Side-chain changes in a minibinder directed at a bacterial histone deacetylase domain

The starting design was a helical minibinder of 87 residues that laid its first two helices against a surface formed mostly by loops. Its target was a bacterial histone deacetylase domain-containing protein, of which the sequence here may be a single domain. All structures were computed, and every statement about binding is a prediction drawn from the modelled interface rather than a measurement.

Target sequence: MRVPAWFSDAYAPAEVPLLARLGTTARKLERLGLVELSAPQPVTADALAGLHDARYLSAFLDGEEPLASRQGIRWSPAVRDATLAMLGGQLAAVDTALRTGLAMNIARGFHHAVPESGSGFCPLNGLALVAHAHPALRVMVIDCDEHGGNGTEEFAARLPNLSNVSIFGTRFGCRGGVRSWAFQVRAREEGFARYLDALREAEALVDAHRPDLLLYQAGADCHEDDPKSLVGLTTRQLFERDLAVFRIARARRIPLVFVVAGGYQHAERVARLNANTVRAARHVWP

Starting design: SYSKEYKEFLDDIVALYEKHKRRGLLGSDGLKDFYESNKDIVDNSYRSAKKSASSDSSDIISFFSLFESKDSEFFNKVRKKYRKSTR

The predicted pose of the binder on its target:
């Protein structure tokens, strides 16, 4: 079965290489017959209202410097429009997963964006947006990006329905806190068994907190060949990570949305790793 | 001693630098090459860490001068400098 996936050309402006590579992933996934693509409407101002501090949101939407580029990508209308499109896709993917059990947003989750500012190439937090837009659902993020989800952690302290579990090699200020659990693992040095231990902790937290919805940051940047990786997973271990996370959700009948998240190897290499993540999802959701 | 946040920053950045060194990803100006390739992570991690630091430790350029040595001497200099910033 093809995985329902959200993507539009607005996600991937050619002039922004860090975002343009999402298009490489989307085309590969569609060409391989792994996904069924749908294009979202951009997120509305009403859906965003009250999530980020009003000063920052206004500055980002209007391109007001220095705040508009604080996230690390020089602000342009293309960066704004891509952000709004990806956030619209995030909400559409959640609606799809709540009906069918599984969806993908071919986007970044933007887990470094904090309430008052963008950070780490993350303009507005797409994971926190889900909890904000669905206050009646218990939303848990399982964040397996290389970099700790510090922004999502800060939002979890503000949003009573948001929990965050982050397993990373690079902390990026993610240290645990209110409704947030941080597990630093450098699997190449400590062994993959230690990484599996962290996934078992995530599973225990799912059981303890009983979320209505899981959001999965399936970062390819944990791969050993990724220049930013401290986790250091082989291709096989990365696939085993994805299987484990998908099995946590499937076994408990919890709807799951997953995103591309980070990946800093050559775009075609990252797209191949993203395809393996979708293959893992299809293995668990036949 | 350094704040917990600075120690966390140093641990991550040193580990990433050593990975790049082991993988042959650094040129003849190793620290500059490392910084240019990883500017986003270093700048954002440092900014996240500096809230409890003294004014001397807020200068990311001064911090990066410590990475110019390549081995245990390099790490000893980094450790020594940041220990001073908390006294």
């Amino acid at each position: 079965m093809r995985v329902p996936a959200w993507f539009s050309d607005a996600y991937a402006p050619a002039e922004v290489p860090l975002l343009a590579r999402l298009g490489t992933t989307a085309r590969k996934l569609e060409r391989l017959g792994l996904v069924e693509l749908s294009a979202p409407q951009p997120v509305t101002a009403d859906a965003l209202a009250g999530l980020h501090d009003a000063r920052y949101l206004s500055a980002f939407l209007d391109g007001e410097e220095p705040l508009a580029s604080r996230q690390g990508i020089r602000w342009s209308p293309a960066v704004r429009d891509a952000t709004l499109a990806m956030l619209g896709g995030q909400l559409a993917a959640v609606d799809t997963a709540l009906r069918t059990g599984l969806a993908m947003n071919i986007a970044r989750g933007f887990h470094h964006a904090v309430p008052e500012s963008g950070s780490g190439f993350c303009p507005l937090n797409g994971l926190a947006l889900v909890a904000h837009a669905h206050p009646a659902l218990r939303v848990m993020v399982i964040d397996c990006d290389e970099h700790g989800g510090n922004g999502t952690e800060e939002f979890a302290a503000r949003l009573p329905n948001l929990s965050n579990v982050s397993i990373f090699g690079t902390r990026f200020g993610c240290r645990g806190g209110v409704r947030s659990w941080a597990f630093q693992v450098r699997a190449r040095e400590e062994g993959f068994a230690r990484y599996l231990d962290a996934l078992r902790e995530a599973e225990a937290l799912v059981d303890a907190h009983r979320p209505d919805l899981l959001l999965y940051q399936a970062g390819a940047d944990c791969h050993e060949d990724d220049p930013k990786s401290l986790v250091g997973l082989t291709t096989r271990q990365l696939f085993e990570r994805d299987l484990a996370v998908f099995r946590i959700a499937r076994a408990r009948r919890i709807p799951l949305v997953f995103v591309v998240a980070g990946g800093y190897q050559h775009a075609e290499r990252v797209a191949r790793l993203n395809a393996n993540t979708v293959r893992a999802a299809r293995h668990v959701w036949p | 001693s350094y704040s917990k946040e600075y120690k966390e920053f140093l641990d991550d950045i040193v580990a990433l630098y050593e990975k790049h060194k082991r993988r042959g990803l650094l040129g003849s100006d190793g620290l500059k090459d490392f910084y240019e390739s990883n500017k986003d992570i270093v700048d954002n991690s440092y900014r996240s860490a500096k809230k409890s630091a003294s004014s001397d430790s807020s200068d990311i350029i001064s911090f990066f001068s410590l990475f110019e040595s390549k081995d245990s001497e390099f790490f000893n200099k980094v450790r020594k400098k940041y220990r001073k910033s908390t006294r």

On helix 1 of the binder, E5, E8, D11 and D12 faced the target arginines R171, R175 and R186. Further along, A15 and L16 rested on target L230, while K19, H20 and R23 hydrogen-bonded to the backbone of the target loop between E224 and S229. From helix 2, D40 lay against target F121, I41 against H147 and K228, and N44 against F172. Each variant was made from the running best, initially this design, and compared with it.

E5K+E8I+L16A ranked far worse. Binder E5 had rested on target R175, E8 had formed salt bridges with R171 and R175, and L16 had covered K228 and L230. The variant could not be placed reliably, so its contacts were unknown. Removing negative charge opposite the arginines and shortening a hydrophobic side chain could each have contributed.

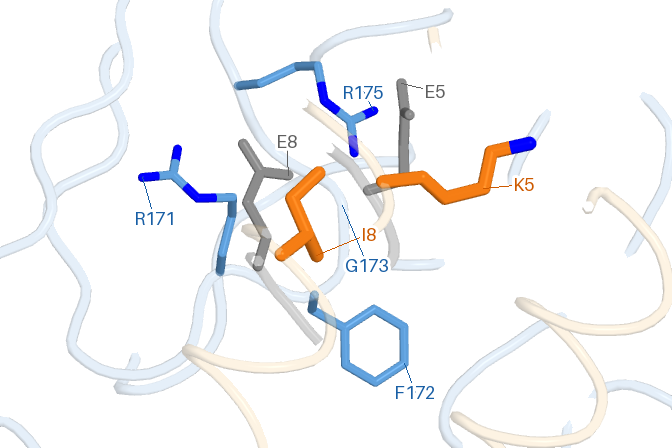
Binder E8I and E5K near target R171, F172, G173 and R175, with the variant laid onto the earlier design's pose, old side chains in gray, new ones in orange and target residues in blue. In every panel, a dashed line is a polar contact in that particular model; the discussion ignores those that don't recur across predictions.

E8S+S37D+N38H gave a large predicted loss. Binder S37 and N38 had only grazed target K228, whereas E8 had paired with R171 and R175. Serine lacks both the charge and the reach of glutamate, which offered a plausible cause, but the changes came together and left no dependable model of the complex.

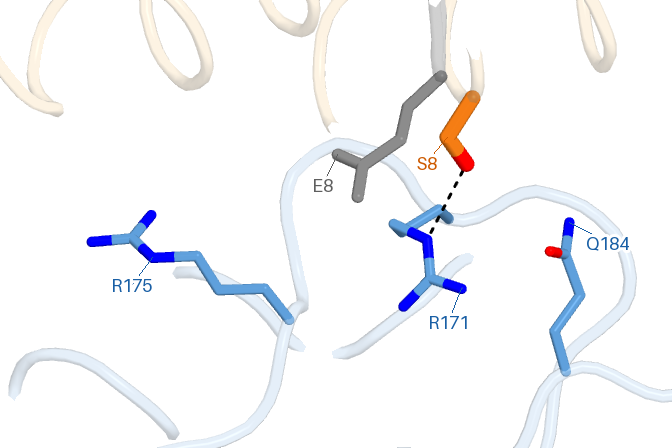
Binder E8S with target R171, R175 and Q184.

H20Q was predicted to bind more tightly and became the running best. Glutamine preserved the hydrogen bond that histidine had made to the backbone of target P227. In addition, binder L25 settled against P227, and the backbone of binder S37 gained a hydrogen bond to target K228. The flexible amide may have satisfied the same partner while letting its neighbours sit closer.

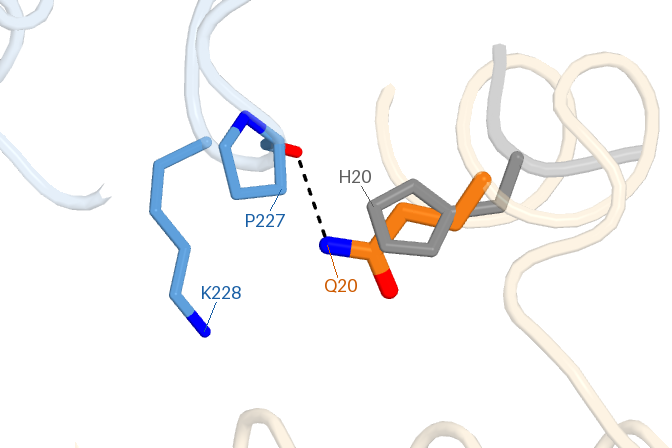
Binder H20Q beside target P227 and K228.

With E5M+L16P+N38D, the modelled interface deteriorated sharply. In the running best, binder E5 lay on target R175, L16 lay on K228 and L230, and N38 hydrogen-bonded to K228. No trustworthy arrangement emerged for the variant. Proline cannot donate a backbone hydrogen bond and probably disturbed helix 1, although its effect was not isolated.

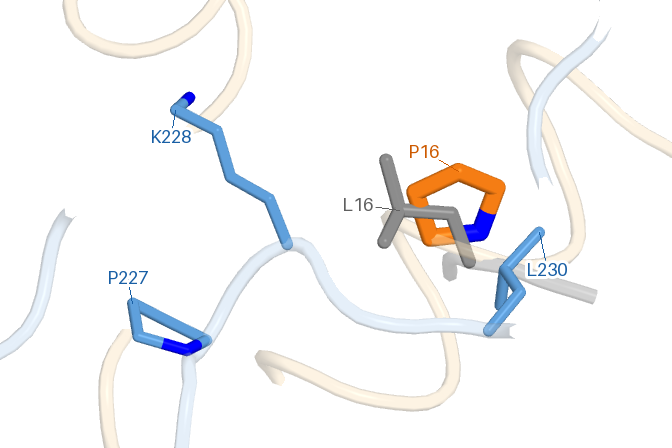
Binder L16P near target P227, K228 and L230.

Q20R+L25Y+S52T was predicted to bind much more weakly. Binder Q20 and L25 had both engaged target P227, while S52 had only brushed R175. Bulkier residues at positions 20 and 25 might have crowded the target loop, but the variant's placement was too uncertain to show this.

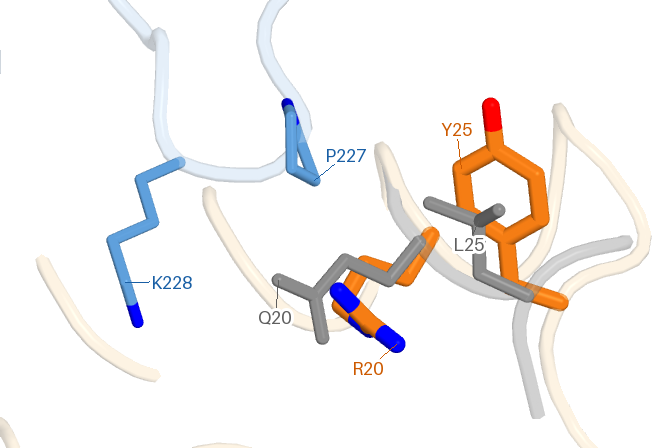
Binder Q20R and L25Y with target P227 and K228.

S45L ranked worse. The serine on helix 2 had scarcely reached target F172, and leucine packed against the ring. Binder D12 also gained contact with target T170, but binder S48 lost its hydrogen bond to R175. The added hydrophobic contact apparently did not repay the disturbance further along the helix.

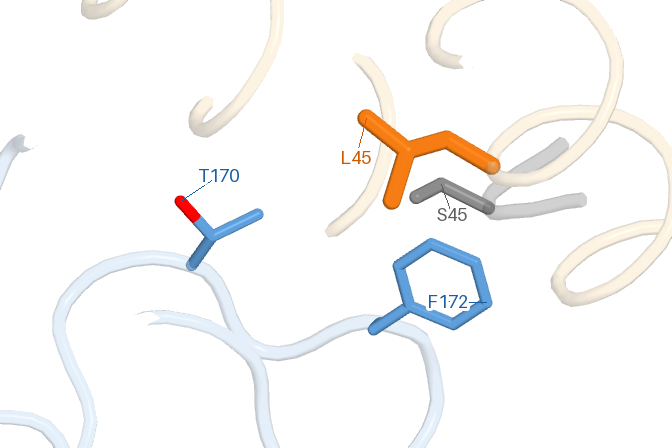
Binder S45L beside target T170 and F172.

A large predicted loss followed A15K+Q20H+S45A. Binder K15 kept alanine's contact with target L230 and formed a salt bridge with E189, but pressed against the like-charged R186. H20 still bonded to the backbone of target P227, and A45 had no lasting partner. Binder L25 came away from P227, and binder S48 lost its bond to R175. Reversing the favourable H20Q change probably accounted for part of the loss.

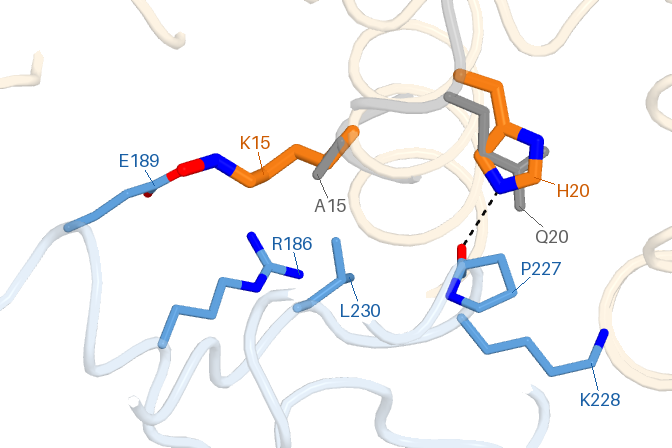
Binder A15K and Q20H with target R186, E189, P227, K228 and L230.

E5D+E8D+I41D was predicted to bind more weakly. Binder D5 formed a salt bridge with target R175, but the shorter D8 retained only R171, and S48 no longer bonded to R175. D41 paired with target K228 while giving up isoleucine's packing against H147, and binder K4 came close to the like-charged target R171. The new ion pairs seemingly counted for less than the contacts they displaced.

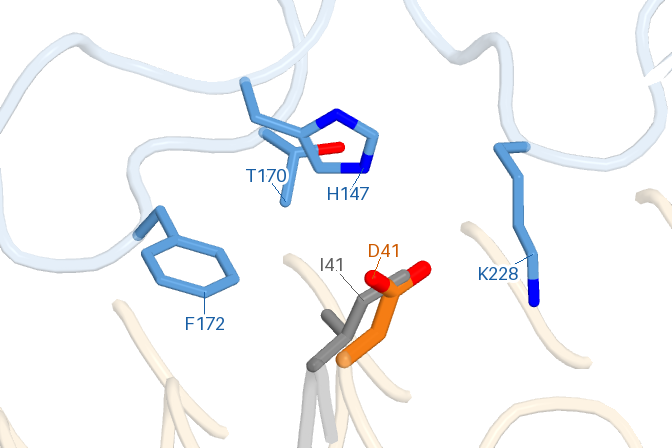
Binder I41D among target H147, T170, F172 and K228.

The modelled interface deteriorated with S45I. Where serine had lightly touched target F172, isoleucine made no persistent contact. The only other difference was that binder R23 no longer lay near target R188, which should have eased repulsion. The contacts did not explain the result, although both larger aliphatic residues had now ranked below serine.

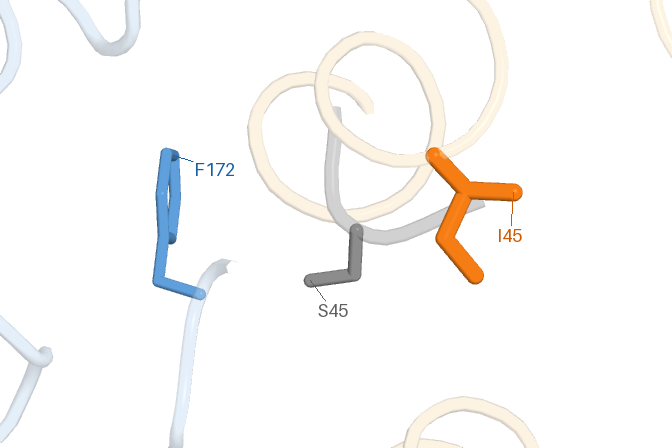
Binder S45I with target F172.

R23M+S52A+S54G produced a predicted gain, and all three changes were carried forward. Binder R23 had bonded to the backbone of target E224 at the price of lying near R188, whereas the neutral M23 packed against P227. A52 rested on target R175 more fully than serine had, position 54 stayed out of contact, and binder K19 gained packing against S229. Better nonpolar contact was a reasonable explanation, though no single change could be credited.

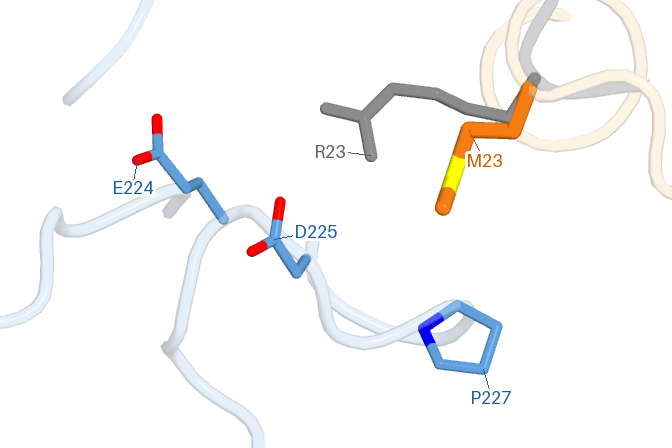
Binder R23M near target E224, D225 and P227.

A15K alone ranked about the same and was not retained. The lysine again touched target L230 and met both E189 and R186, so attraction and repulsion may have cancelled. Binder K51 lost a salt bridge to target E116. Although the background differed, this suggested that A15K had not by itself caused the large loss of A15K+Q20H+S45A.

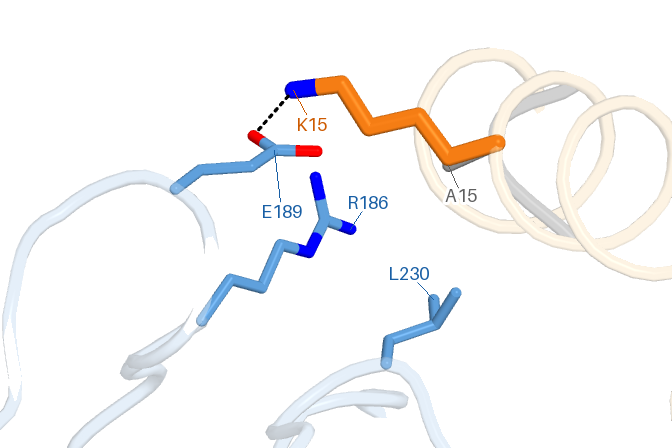
Binder A15K with target R186, E189 and L230.

L10A+A15G+F74G ranked better and became the running best. Binder positions 10 and 74 had no stable contact with the target before or after, and G15 kept only a trace of alanine's contact with target L230. Binder E5, L16 and K51 also lost contacts with target R175, L230 and E116, respectively. These losses did not explain the gain, which may have reflected an adjustment within the binder.

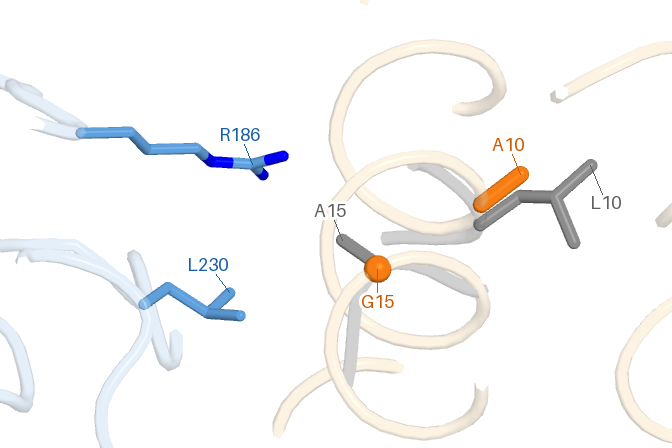
Binder A15G and L10A with target R186 and L230.

D11W+D12T+A49Y left predicted binding essentially unchanged, and the running best stood. Binder D12 had engaged target Q184, R186 and the backbone of R171, whereas T12 only hydrogen-bonded to R186. W11 lost the faint contact of D11 with R186, and Y49 packed against target R175, which alanine had hardly reached. Binder L16 regained target L230, while E8 lost its salt bridge to R175 and K19 its packing on S229. New packing may have offset the lost polar contacts.

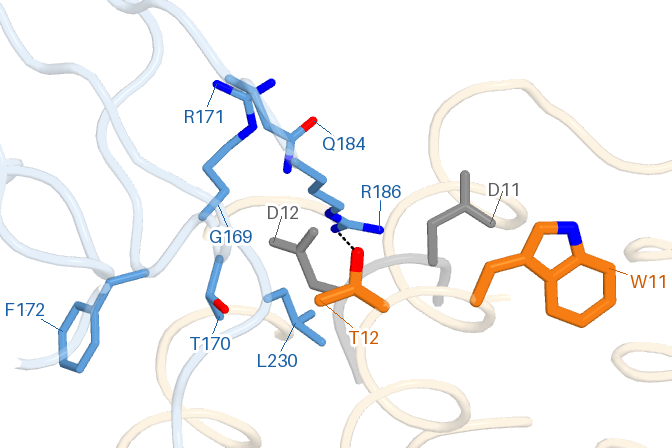
Binder D12T and D11W with target G169, T170, R171, F172, Q184, R186 and L230.

L25E ranked level with the running best and was not kept. By this stage, the leucine in this binder loop only skimmed target P227, and glutamate found no regular partner. The position was probably exposed enough to accept a charge.

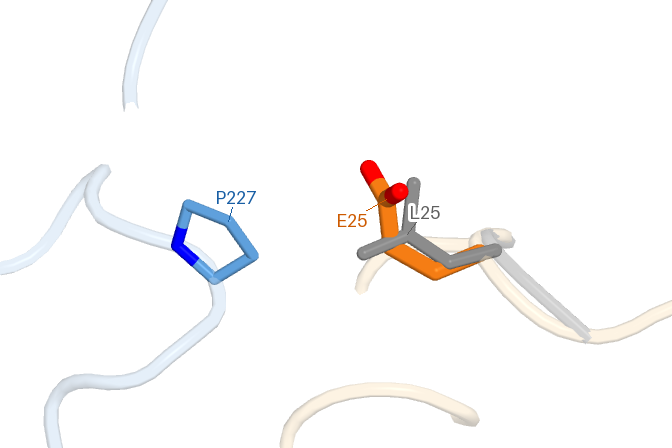
Binder L25E with target P227.

K19Y+M23F+S48H ranked far worse. Binder K19 had hydrogen-bonded to the backbone of target E224, D226 and S229. In a shifted pose, Y19 kept the bonds to E224 and D226 but not S229, and F23 gave up methionine's packing on P227 for a glancing contact with R188. H48 exchanged target R175 for N150, F172 and G173, while binder D12 lost Q184 and bonded to the F172 backbone. A tyrosine hydroxyl was probably a poor substitute for an ammonium group, which can serve several carbonyls at once.

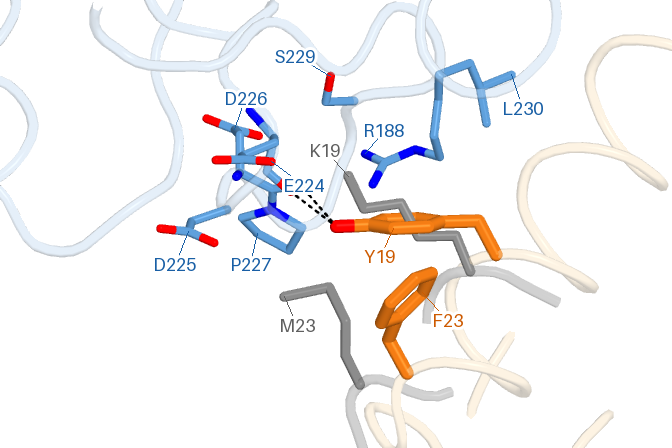
Binder K19Y and M23F with target R188, E224, D225, D226, P227, S229 and L230.

Much weaker binding was predicted for K19L+M23F+N38F. The binder adopted a different pose, with L19 against target F121, K228 and Y264, F23 against L18 and Y264, and F38 against G72, G120 and F121. These nonpolar side chains could not reproduce the hydrogen bonds of binder K19 to the loop backbone or of N38 to target K228, which may have released the original arrangement.

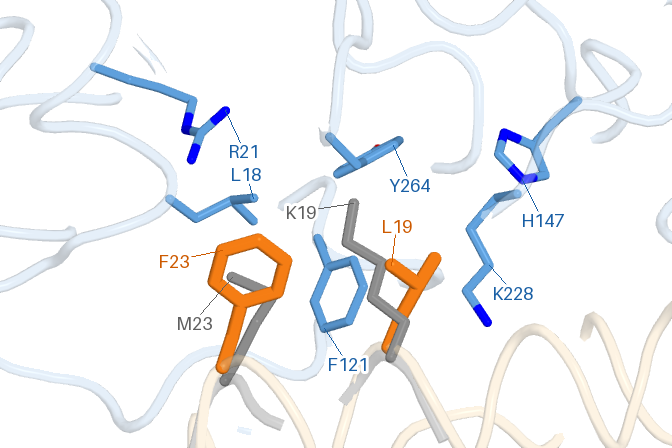
Binder K19L and M23F with target L18, R21, F121, H147, K228 and Y264, the old binder laid onto the new pose.

E8Y+K19W+A52Q brought a large predicted loss. None of the new side chains held a contact, where their predecessors had engaged target R171, R175 and the loop from E224 to S229. The binder moved, and its D12, S37 and S48 lost hydrogen bonds to target Q184, K228 and R175, respectively. Removing charged anchors at both ends of the helix 1 contact surface was the likely cause.

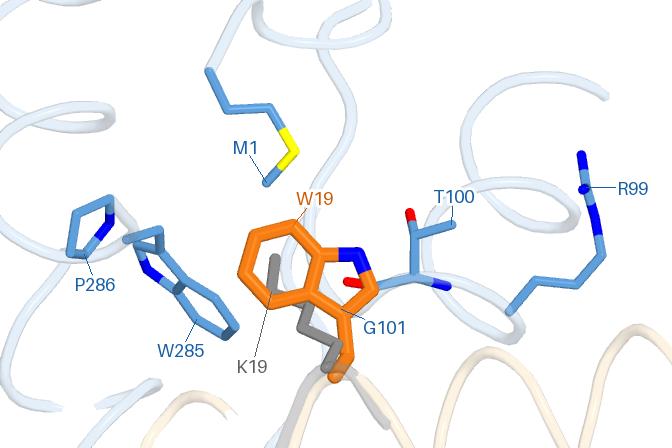
Binder K19W with target M1, R99, T100, G101, W285 and P286, the old binder laid onto the new pose.

The best design overall was therefore the one obtained with L10A+A15G+F74G, which also carried H20Q and R23M+S52A+S54G. It ranked far better than the starting design, and its interface was predicted with confidence.

Final design: SYSKEYKEFADDIVGLYEKQKRMGLLGSDGLKDFYESNKDIVDNSYRSAKKAAGSDSSDIISFFSLFESKDSEGFNKVRKKYRKSTR

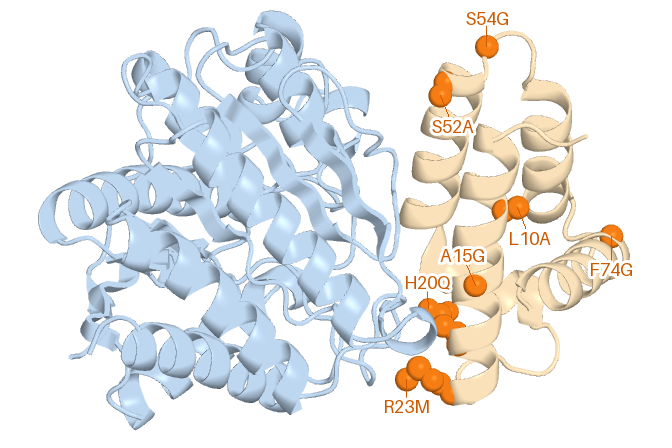
The whole final complex, with the target in pale blue, the binder in pale orange and side chains that differ from the start as orange spheres.

Overall, the predictions favoured a binder that held two regions of this target. The arginine-rich patch called for acidic side chains, with binder E8 reaching target R171 and R175, and D12 engaging R171, Q184 and R186, although threonine at 12 was tolerated in one combination. The target loop from E224 to S229 called for hydrogen-bond donors, namely lysine at binder position 19 and glutamine rather than histidine at 20, flanked by nonpolar L16 on target K228 and M23 on P227. On helix 2, compact side chains were favoured: N38 and the S37 backbone bonded to target K228, N44 lay on F172, and S48 and A52 met R175.

The predictions argued against leucine or isoleucine at binder position 45, and against replacing E8, L16 or K19. Every variant that altered one of those three ranked worse, though always alongside other changes. Positions 15 and 25 each accepted a charge without predicted benefit, and extra salt bridges or hydrophobic contacts brought no predicted gain where established hydrogen bonds were lost.